# Nanobody substitutions against acyl carrier protein AcpXL

Target, AcpXL from Gammaproteobacteria: MTTLERLQALLVKHNQVTHGDLVPAASLEALGLDSMDTIDLLFNIEDEFNITVPRDQAPLKTLQDVVDYIDRLVSEQHVQPAIEERGP

Starting nanobody, numbered sequentially along the chain: QVQLVESGGGLVQAGGSLRLSCAASGSISFIPEMGWYRQAPGKQRELVAVILFLLEPKYADSVEGRSTISSDNAKNTVYLQLSSLKPEDTAVYYCNAKEVPGRYSRDTDDYWGQGTQVTVSS

A model of the two together, with the target as the first chain:
């Protein structure tokens, strides 16, 4: 599944948003998310994509902006750790 | 626990400007919403401006176009710039921070400052 499709699924499942409203150009404000909804979304994104989202992240305007940001974080944080821990 | 310290209030002429500061200190986890409320004599406390996580800042209609909220996250500080001040802006301005204590918690801990007086003379 694409990042967009995965994000849409999270929003439908957890934030009571109709899938038809989740076009890439959709404004996050127009989706009716309040501040607690964005916090829940933050945690759902971190768990789904196995990333850490900075808590001081600047505002994102559209669903596509969120997709692009997720893709960037995945790329930065999922750089394959060749061998991080083998013991001492 | 979070402590909030406001500064920047005072007496100003109508048409003037002020910058309010609110510094958060103490044991801070995650503060997704932080900003300013005000209470004029005989009125209920009302929102002025708030910075939100991932969303654009929100402003009351009465100050939209005349106010800017900003933050310095390195200092856990938010600022409210008020310009074109009117006598109607006279109020005690309170800093508010909503802290989320844990993942997926729907409860927030609300913290309030002691307030700073803004008085706008004609």
């Amino acid at each position: 599944m694409t990042t967009l499709e995965r994000l849409q699924a999270l929003l439908v499942k957890h934030n009571q948003v109709t899938h038809g409203d989740l076009v890439p150009a959709a404004s996050l404000e127009a989706l009716g998310l309040d501040s607690m909804d964005t916090i829940d979304l933050l945690f759902n994104i971190e768990d789904e994509f196995n990333i850490t989202v900075p808590r001081d992240q600047a505002p994102l305007k559209t669903l596509q902006d969120v997709v692009d940001y997720i893709d960037r974080l995945v790329s930065e944080q999922h750089v394959q750790p060749a061998i991080e821990e083998r013991g001492p | 626990q979070v402590q909030l310290v406001e500064s920047g209030g005072g007496l100003v002429q109508a048409g003037g400007s002020l910058r309010l500061s609110c510094a958060a200190s103490g044991s801070i986890s995650f503060i997704p919403e932080m900003g300013w409320y005000r209470q004029a004599p005989g009125k209920q406390r009302e929102l002025v401006a708030v910075i939100l996580f991932l969303l654009e800042p929100k402003y009351a209609d009465s100050v939209e176009g005349r106010s800017t909220i900003s933050s310095d996250n390195a200092k856990n500080t938010v600022y409210l710039q008020l310009s074109s001040l009117k006598p109607e802006d006279t109020a005690v301005y309170y800093c508010n921070a909503k802290e989320v204590p844990g993942r997926y918690s729907r409860d927030t801990d609300d913290y309030w400052g002691q307030g700073t007086q803004v008085t706008v003379s004609s």

All structures and binding outcomes here are computed predictions, not measurements.

## Variant 1

In the binder's CDR3, Y104 contacts target F43 and hydrogen-bonds with N44 and D47, while T108 touches target M36. How does binding shift, if at all, with Y to G at position 104 and T to A at position 108?

Prediction: It hardly shifts, and the starting design remains the baseline. G104 only grazes F43, and A108 only grazes M36. The contacts do not explain why these losses cost so little.

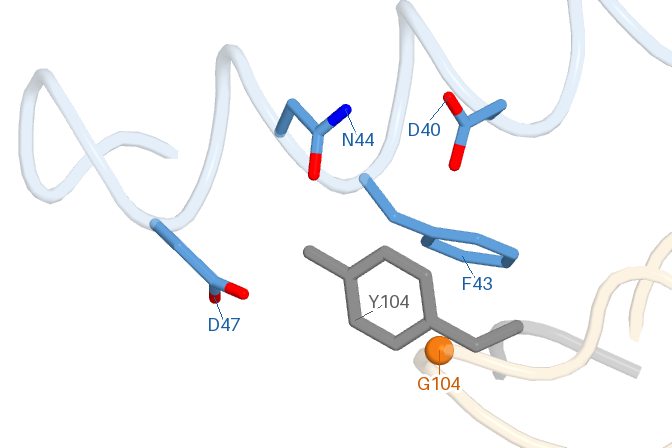
Y to G at position 104 beside target D40, F43, N44 and D47, with the old side chain gray, the new one orange and target residues blue. Here and below, any dashes link polar atoms that lie close in one sampled model; some don't hold up in repeat predictions, and the text doesn't count them.

## Variant 2

L54 in CDR2 touches target Q57 and L60, and E99 in CDR3 has no lasting contact. Where does a variant with L to M at position 54 and E to D at position 99 land relative to the baseline?

Prediction: On par, so the baseline stays. M54 loses the packing but keeps leucine's backbone hydrogen bond to L60, and D99 remains unengaged. Binder F53 picks up target Q57, perhaps compensating.

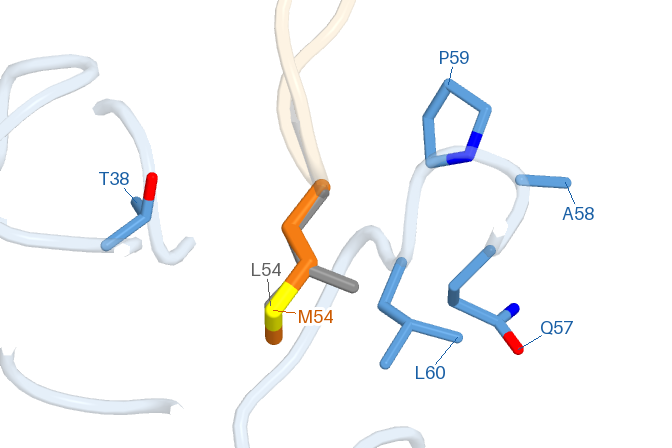
L to M at position 54, near target Q57 and L60.

## Variant 3

L54 lies against target Q57 and L60, and Y104 against F43, N44 and D47. With L to Y at position 54 and Y to L at position 104, does the nanobody bind less well?

Prediction: Yes, less well, and both substitutions are dropped. The variant cannot be placed reliably on the target, and either change could be responsible.

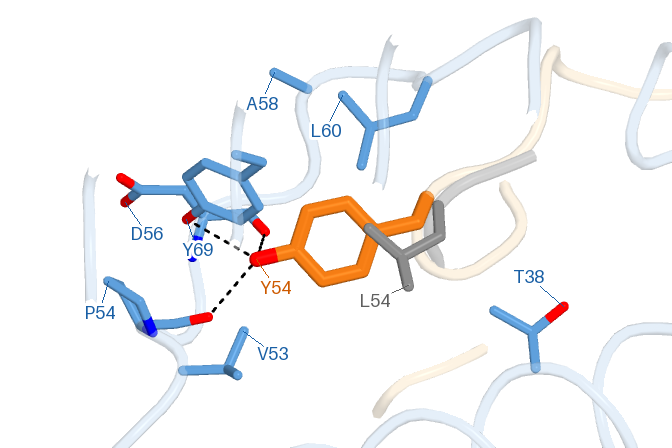
L to Y at position 54, near target T38, V53 and L60.

## Variant 4

P32 in CDR1 touches target I39, F53 in CDR2 contacts T38, L42 and R55, and D107 in CDR3 has no stable partner. Does combining P to A at position 32, F to H at position 53 and D to E at position 107 improve binding?

Prediction: Yes, and this becomes the baseline. A32 keeps I39, H53 settles against T38, I39 and L42, and E107 stays free. Binder F30 trades its earlier partners for target F43, while binder L52 and L54 gain S35 and L41. The loops may fit the helical surface better, but no single substitution can be credited.

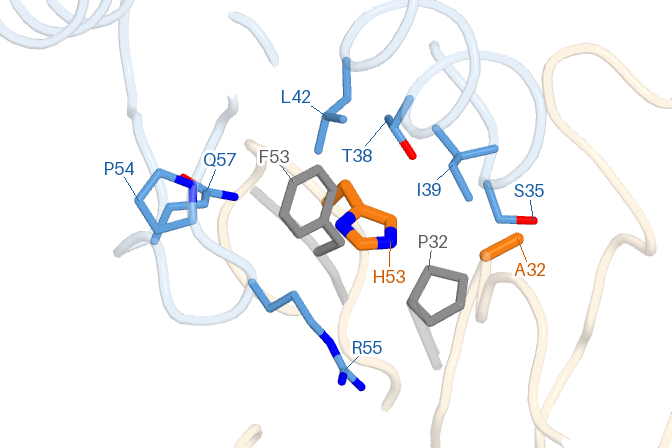
F to H at position 53 and P to A at position 32, near target T38, I39 and L42.

## Variant 5

H53 rests against target T38, I39 and L42, and Y104 now contacts D40 as well as F43, N44 and D47. Which way does binding move with H to I at position 53 and Y to K at position 104?

Prediction: Sharply downward, so the baseline stands. I53 merely brushes target D56 and Q57. K104 hydrogen-bonds to N44 and forms a salt bridge with D47, which apparently cannot offset the packing lost at both positions.

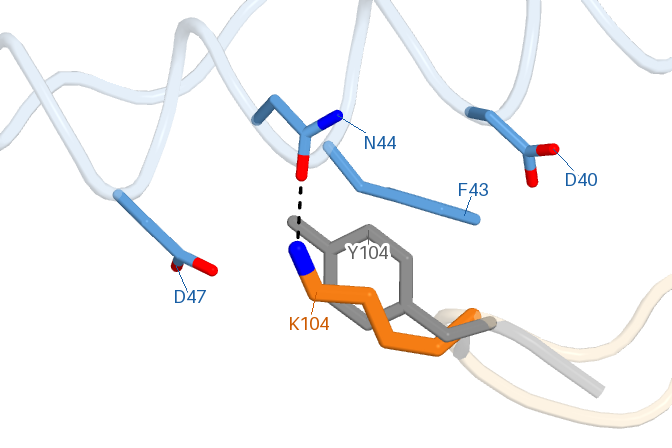
Y to K at position 104, near target F43, N44 and D47.

## Variant 6

Y104 lies along target D40, F43 and N44, hydrogen-bonding to N44, D47 and the helix backbone. Where does Y to L at position 104, alone, land relative to the baseline?

Prediction: Far below it, and it is discarded. No dependable binding geometry emerges. Leucine lacks tyrosine's ring and hydroxyl, which probably matter to this baseline, although the starting design tolerated glycine here in variant 1.

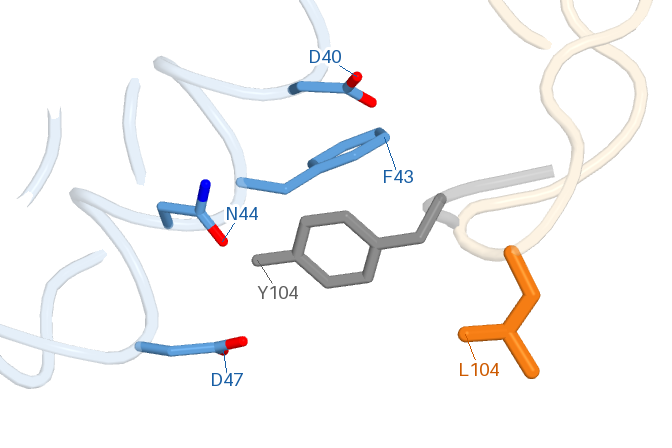
Y to L at position 104, near target D40, F43, N44 and D47.

## Variant 7

In CDR2, L52 touches target S35, and L54 contacts L41 and the L60 backbone. T108 touches target M36. Do L to W at position 52, L to M at position 54 and T to I at position 108 weaken binding?

Prediction: Yes, and none is kept. W52 only skims target L33 and Q57, M54 meets L42, I45 and L60, and I108 retains M36. Binder H53 loses T38 and I39, so the added bulk may displace CDR2.

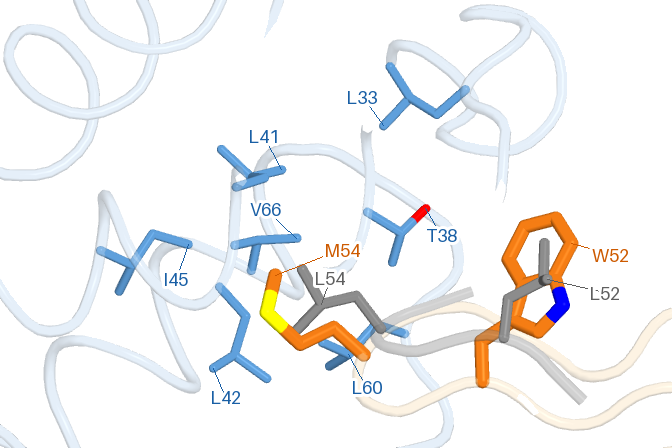
L to M at position 54 and L to W at position 52, near target L33, L42, I45 and L60.

## Variant 8

A32 touches target I39, E56 in CDR2 touches P59 and K61, and Y104 bonds to F43, N44 and D47. Is binding improved by A to F at position 32, E to P at position 56 and Y to G at position 104?

Prediction: No, it is much worse, and the baseline holds. F32 spreads across target S35, M36 and I39, P56 meets E29, and G104 scarcely reaches F43. Losing tyrosine may contribute, but that was tolerated in variant 1, so the other changes are also suspects.

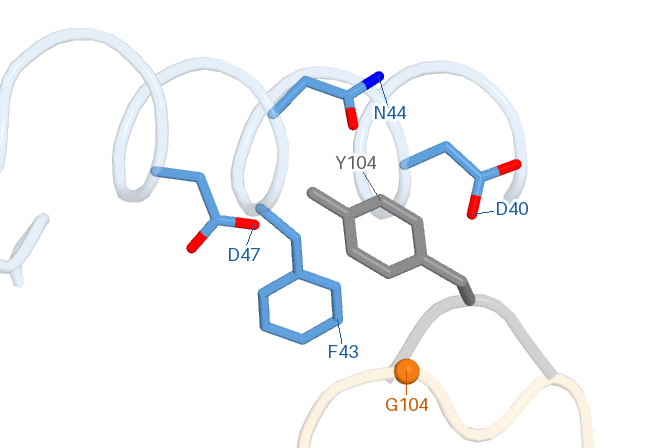
Y to G at position 104, near target F43, N44 and D47.

## Variant 9

R103 in CDR3 lies against target F43 and forms salt bridges with E46 and D47. How does binding respond to R to E at position 103?

Prediction: It falls steeply, so arginine stays. The complex has no trustworthy arrangement. Glutamate would bring negative charge to an acidic patch, probably turning attraction into repulsion.

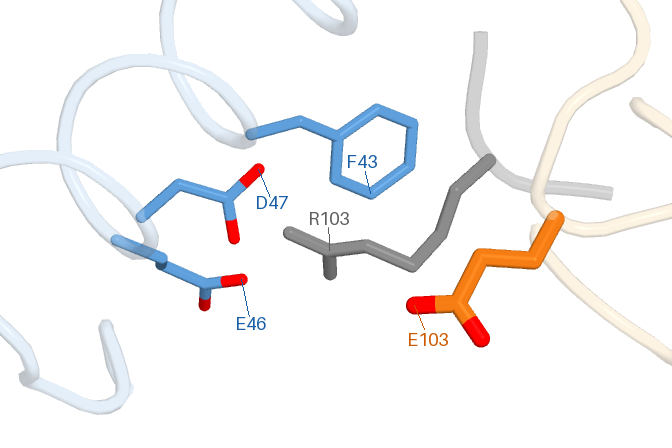
R to E at position 103, laid onto the baseline's pose near target F43, E46 and D47.

## Variant 10

L52 sits against target S35. Where does L to R at position 52 place the nanobody relative to the baseline?

Prediction: Below it, and leucine is retained. R52 gains a salt bridge to target E29, but binder E33, H53 and L54 lose packing against S35, T38 and L41, respectively. The long side chain seems to unsettle its neighbors, outweighing the new charge pair.

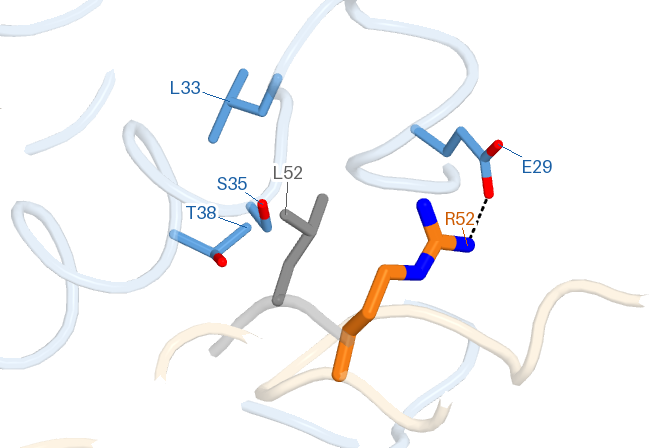
L to R at position 52, near target E29 and S35.

## Variant 11

L55 in CDR2 touches target L28 and T38, and R103 pairs with E46 and D47. Does the variant with L to F at position 55 and R to L at position 103 bind less well?

Prediction: Yes, far less well, and it is set aside. Its position on the target is uncertain. Leucine cannot form arginine's salt bridges, a plausible cause, though crowding by F55 is also possible.

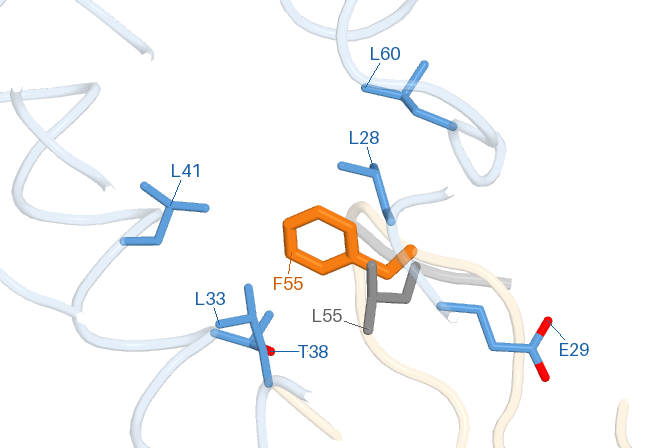
L to F at position 55, near target L28 and T38.

## Variant 12

H53 contacts target T38, I39 and L42, E56 contacts P59 and K61, and R103 contacts F43, E46 and D47. Do H to N at position 53, E to L at position 56 and R to W at position 103 improve binding?

Prediction: No, they make it much worse, leaving the baseline unchanged. No convincing complex forms. Removing the charge at 103 again accompanies a large loss, but its share cannot be separated out.

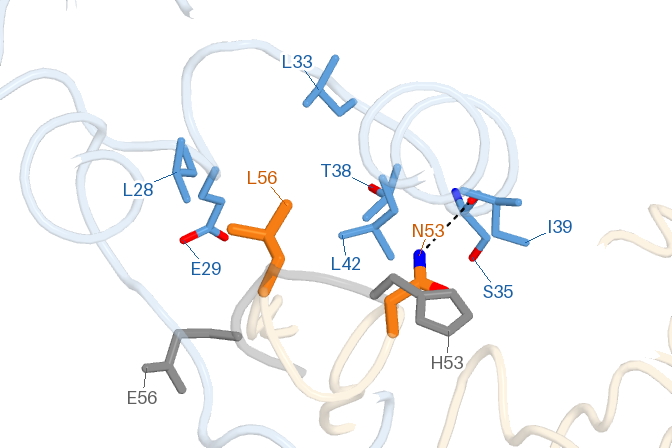
H to N at position 53 and E to L at position 56, near target E29, T38, I39 and L42.

## Variant 13

E33 in CDR1 hydrogen-bonds to target S35, which L52 also touches. What happens to binding with E to D at position 33 and L to P at position 52?

Prediction: It shifts upward, and both substitutions enter the baseline. D33 keeps the hydrogen bond, while P52 only brushes S35. Binder H53 gains S35 and F30 regains I39 and R55, although A32 and L54 lose contacts. The smaller pair may let neighboring residues sit closer.

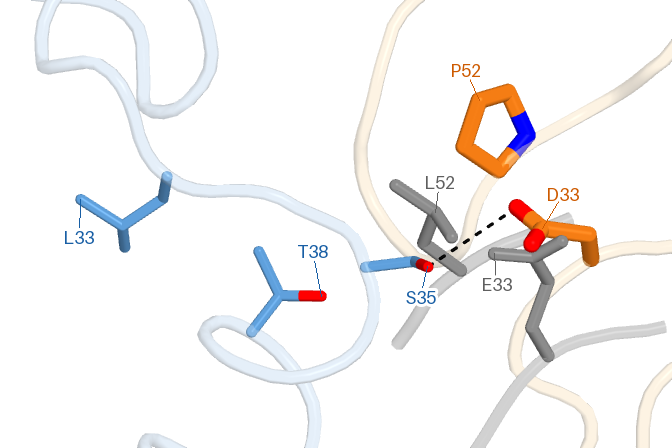
E to D at position 33 and L to P at position 52, near target S35.

## Variant 14

P52 lightly touches target S35. R106 in CDR3 contacts target M36 and forms salt bridges with D37 and D40. Where do P to H at position 52 and R to M at position 106 leave the design?

Prediction: Far below the baseline, so neither is kept. H52 makes only glancing contacts, M106 has no persistent partner, and binder H53 loses S35 and T38. Lost charge pairing and a disturbed CDR2 could both contribute.

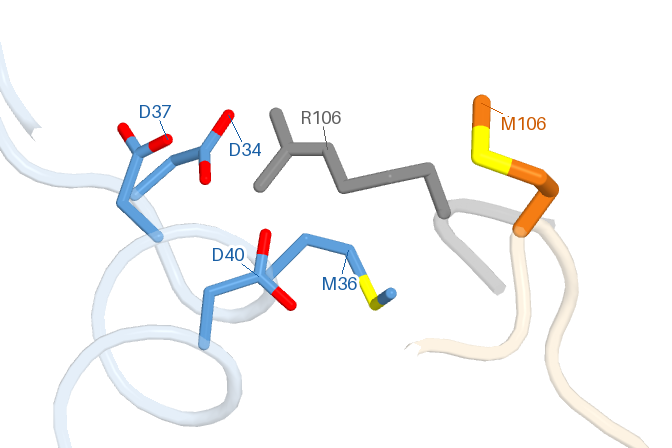
R to M at position 106, near target M36, D37 and D40.

## Variant 15

F30 in CDR1 lies against target I39, F43 and R55. Does F to W at position 30 weaken binding?

Prediction: No, it binds better and becomes the baseline. W30 keeps those partners and adds target L42 and V53. The larger ring probably covers this mostly hydrophobic patch more completely.

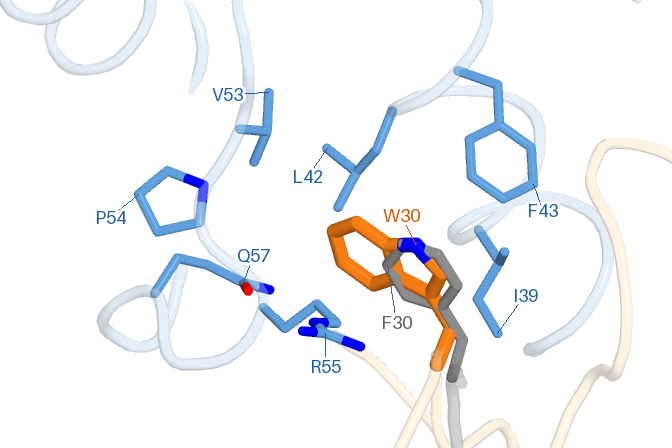
F to W at position 30, near target I39, L42, F43, V53 and R55.

## Variant 16

S29 in CDR1 grazes target R55, Y104 bonds to F43, N44 and D47, and T108 touches M36. Do S to F at position 29, Y to K at position 104 and T to A at position 108 improve binding?

Prediction: No, it becomes far worse, and all are dropped. The binding mode is unresolved, so the contacts offer no explanation.

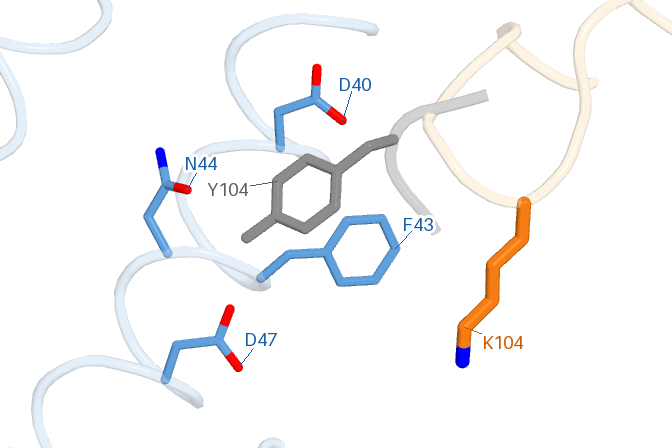
Y to K at position 104, laid onto the baseline's pose near target F43, N44 and D47.

## Variant 17

S29 is at the edge of target R55, Y104 lies along F43 and N44, and D109 in CDR3 has no regular contact. How does binding shift with S to F at position 29, Y to K at position 104 and D to Y at position 109?

Prediction: Strongly downward, and the baseline remains. Placement is again unreliable, casting suspicion on the substitutions shared with variant 16.

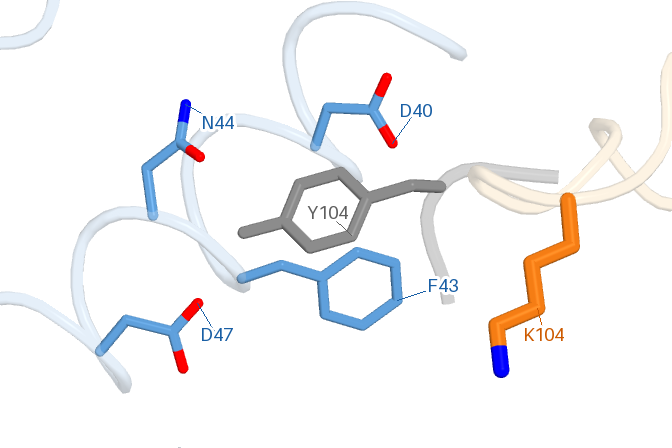
Y to K at position 104, superimposed on the baseline's pose near target D40, F43, N44 and D47.

## Variant 18

S29 makes only slight contact with target R55. Where does S to F at position 29 land on its own?

Prediction: Far below the baseline, so serine stays. No credible pose is found; the bulky ring may crowd R55 or distort CDR1. This substitution could by itself account for variants 16 and 17, which therefore say little about K104.

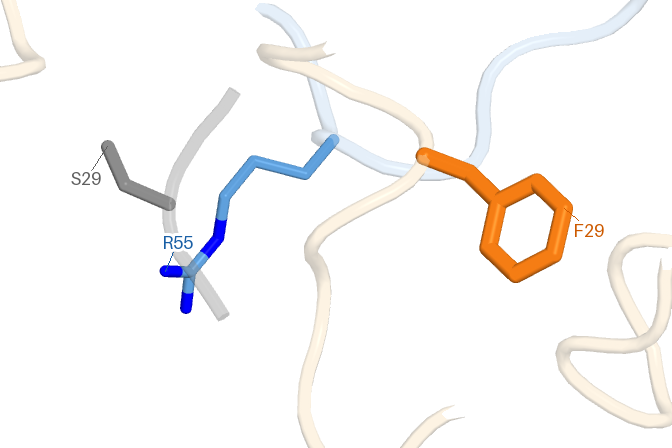
S to F at position 29, laid onto the baseline's pose near target R55.

## Variant 19

I31 in CDR1 grazes target I39. H53 touches S35, I39 and L42 and hydrogen-bonds to T38 and Q57, while R103 pairs with E46 and D47. Do I to M at position 31, H to Y at position 53 and R to V at position 103 weaken binding?

Prediction: Yes, greatly, and the baseline stands. M31 stays peripheral, and Y53 lacks histidine's side-chain hydrogen bonds. V103 touches F43 without salt bridges, and binder Y104 loses its bonds to the target backbone. Both CDR2 and CDR3 probably lose grip.

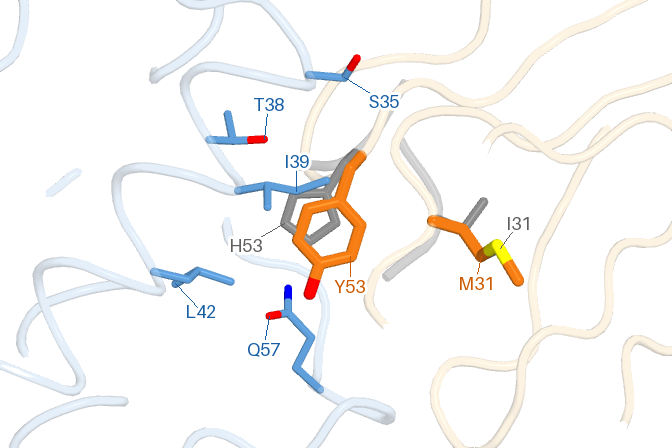
H to Y at position 53 and I to M at position 31, near target T38, I39, L42 and Q57.

## The final design and what the target favors

The best design is variant 15, which also carries the substitutions of variants 4 and 13. It is predicted to bind far better than the start, with a confidently modelled interface.

Final sequence: QVQLVESGGGLVQAGGSLRLSCAASGSISWIADMGWYRQAPGKQRELVAVIPHLLEPKYADSVEGRSTISSDNAKNTVYLQLSSLKPEDTAVYYCNAKEVPGRYSRETDDYWGQGTQVTVSS

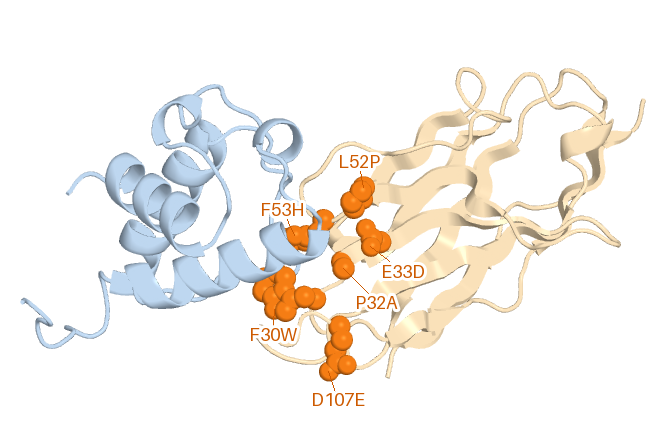
The final complex, with the target pale blue, the binder pale orange and side chains that differ from the start as orange spheres.

The predictions favor a large aromatic at binder position 30, covering target I39, L42, F43 and V53. In CDR2, the best design uses H53 for packing and hydrogen bonds around target T38, and leucines at 54 and 55 against L28 and T38. Near target S35, the compact D33 and P52 are favored as a pair.

The target's acidic residues appear to call for positive charge in CDR3: R103 for E46 and D47, and R106 for D34, D37 and D40, though R106 is never changed alone. Y104 adds ring packing and hydrogen bonds along target F43, N44 and D47, and every variant replacing it after variant 4 is predicted to bind far worse.

The predictions argue against phenylalanine at binder position 29, large side chains at 52, leucine at 104 and removing or reversing the charge at 103. A new salt bridge is not expected to help if it costs the surrounding packing.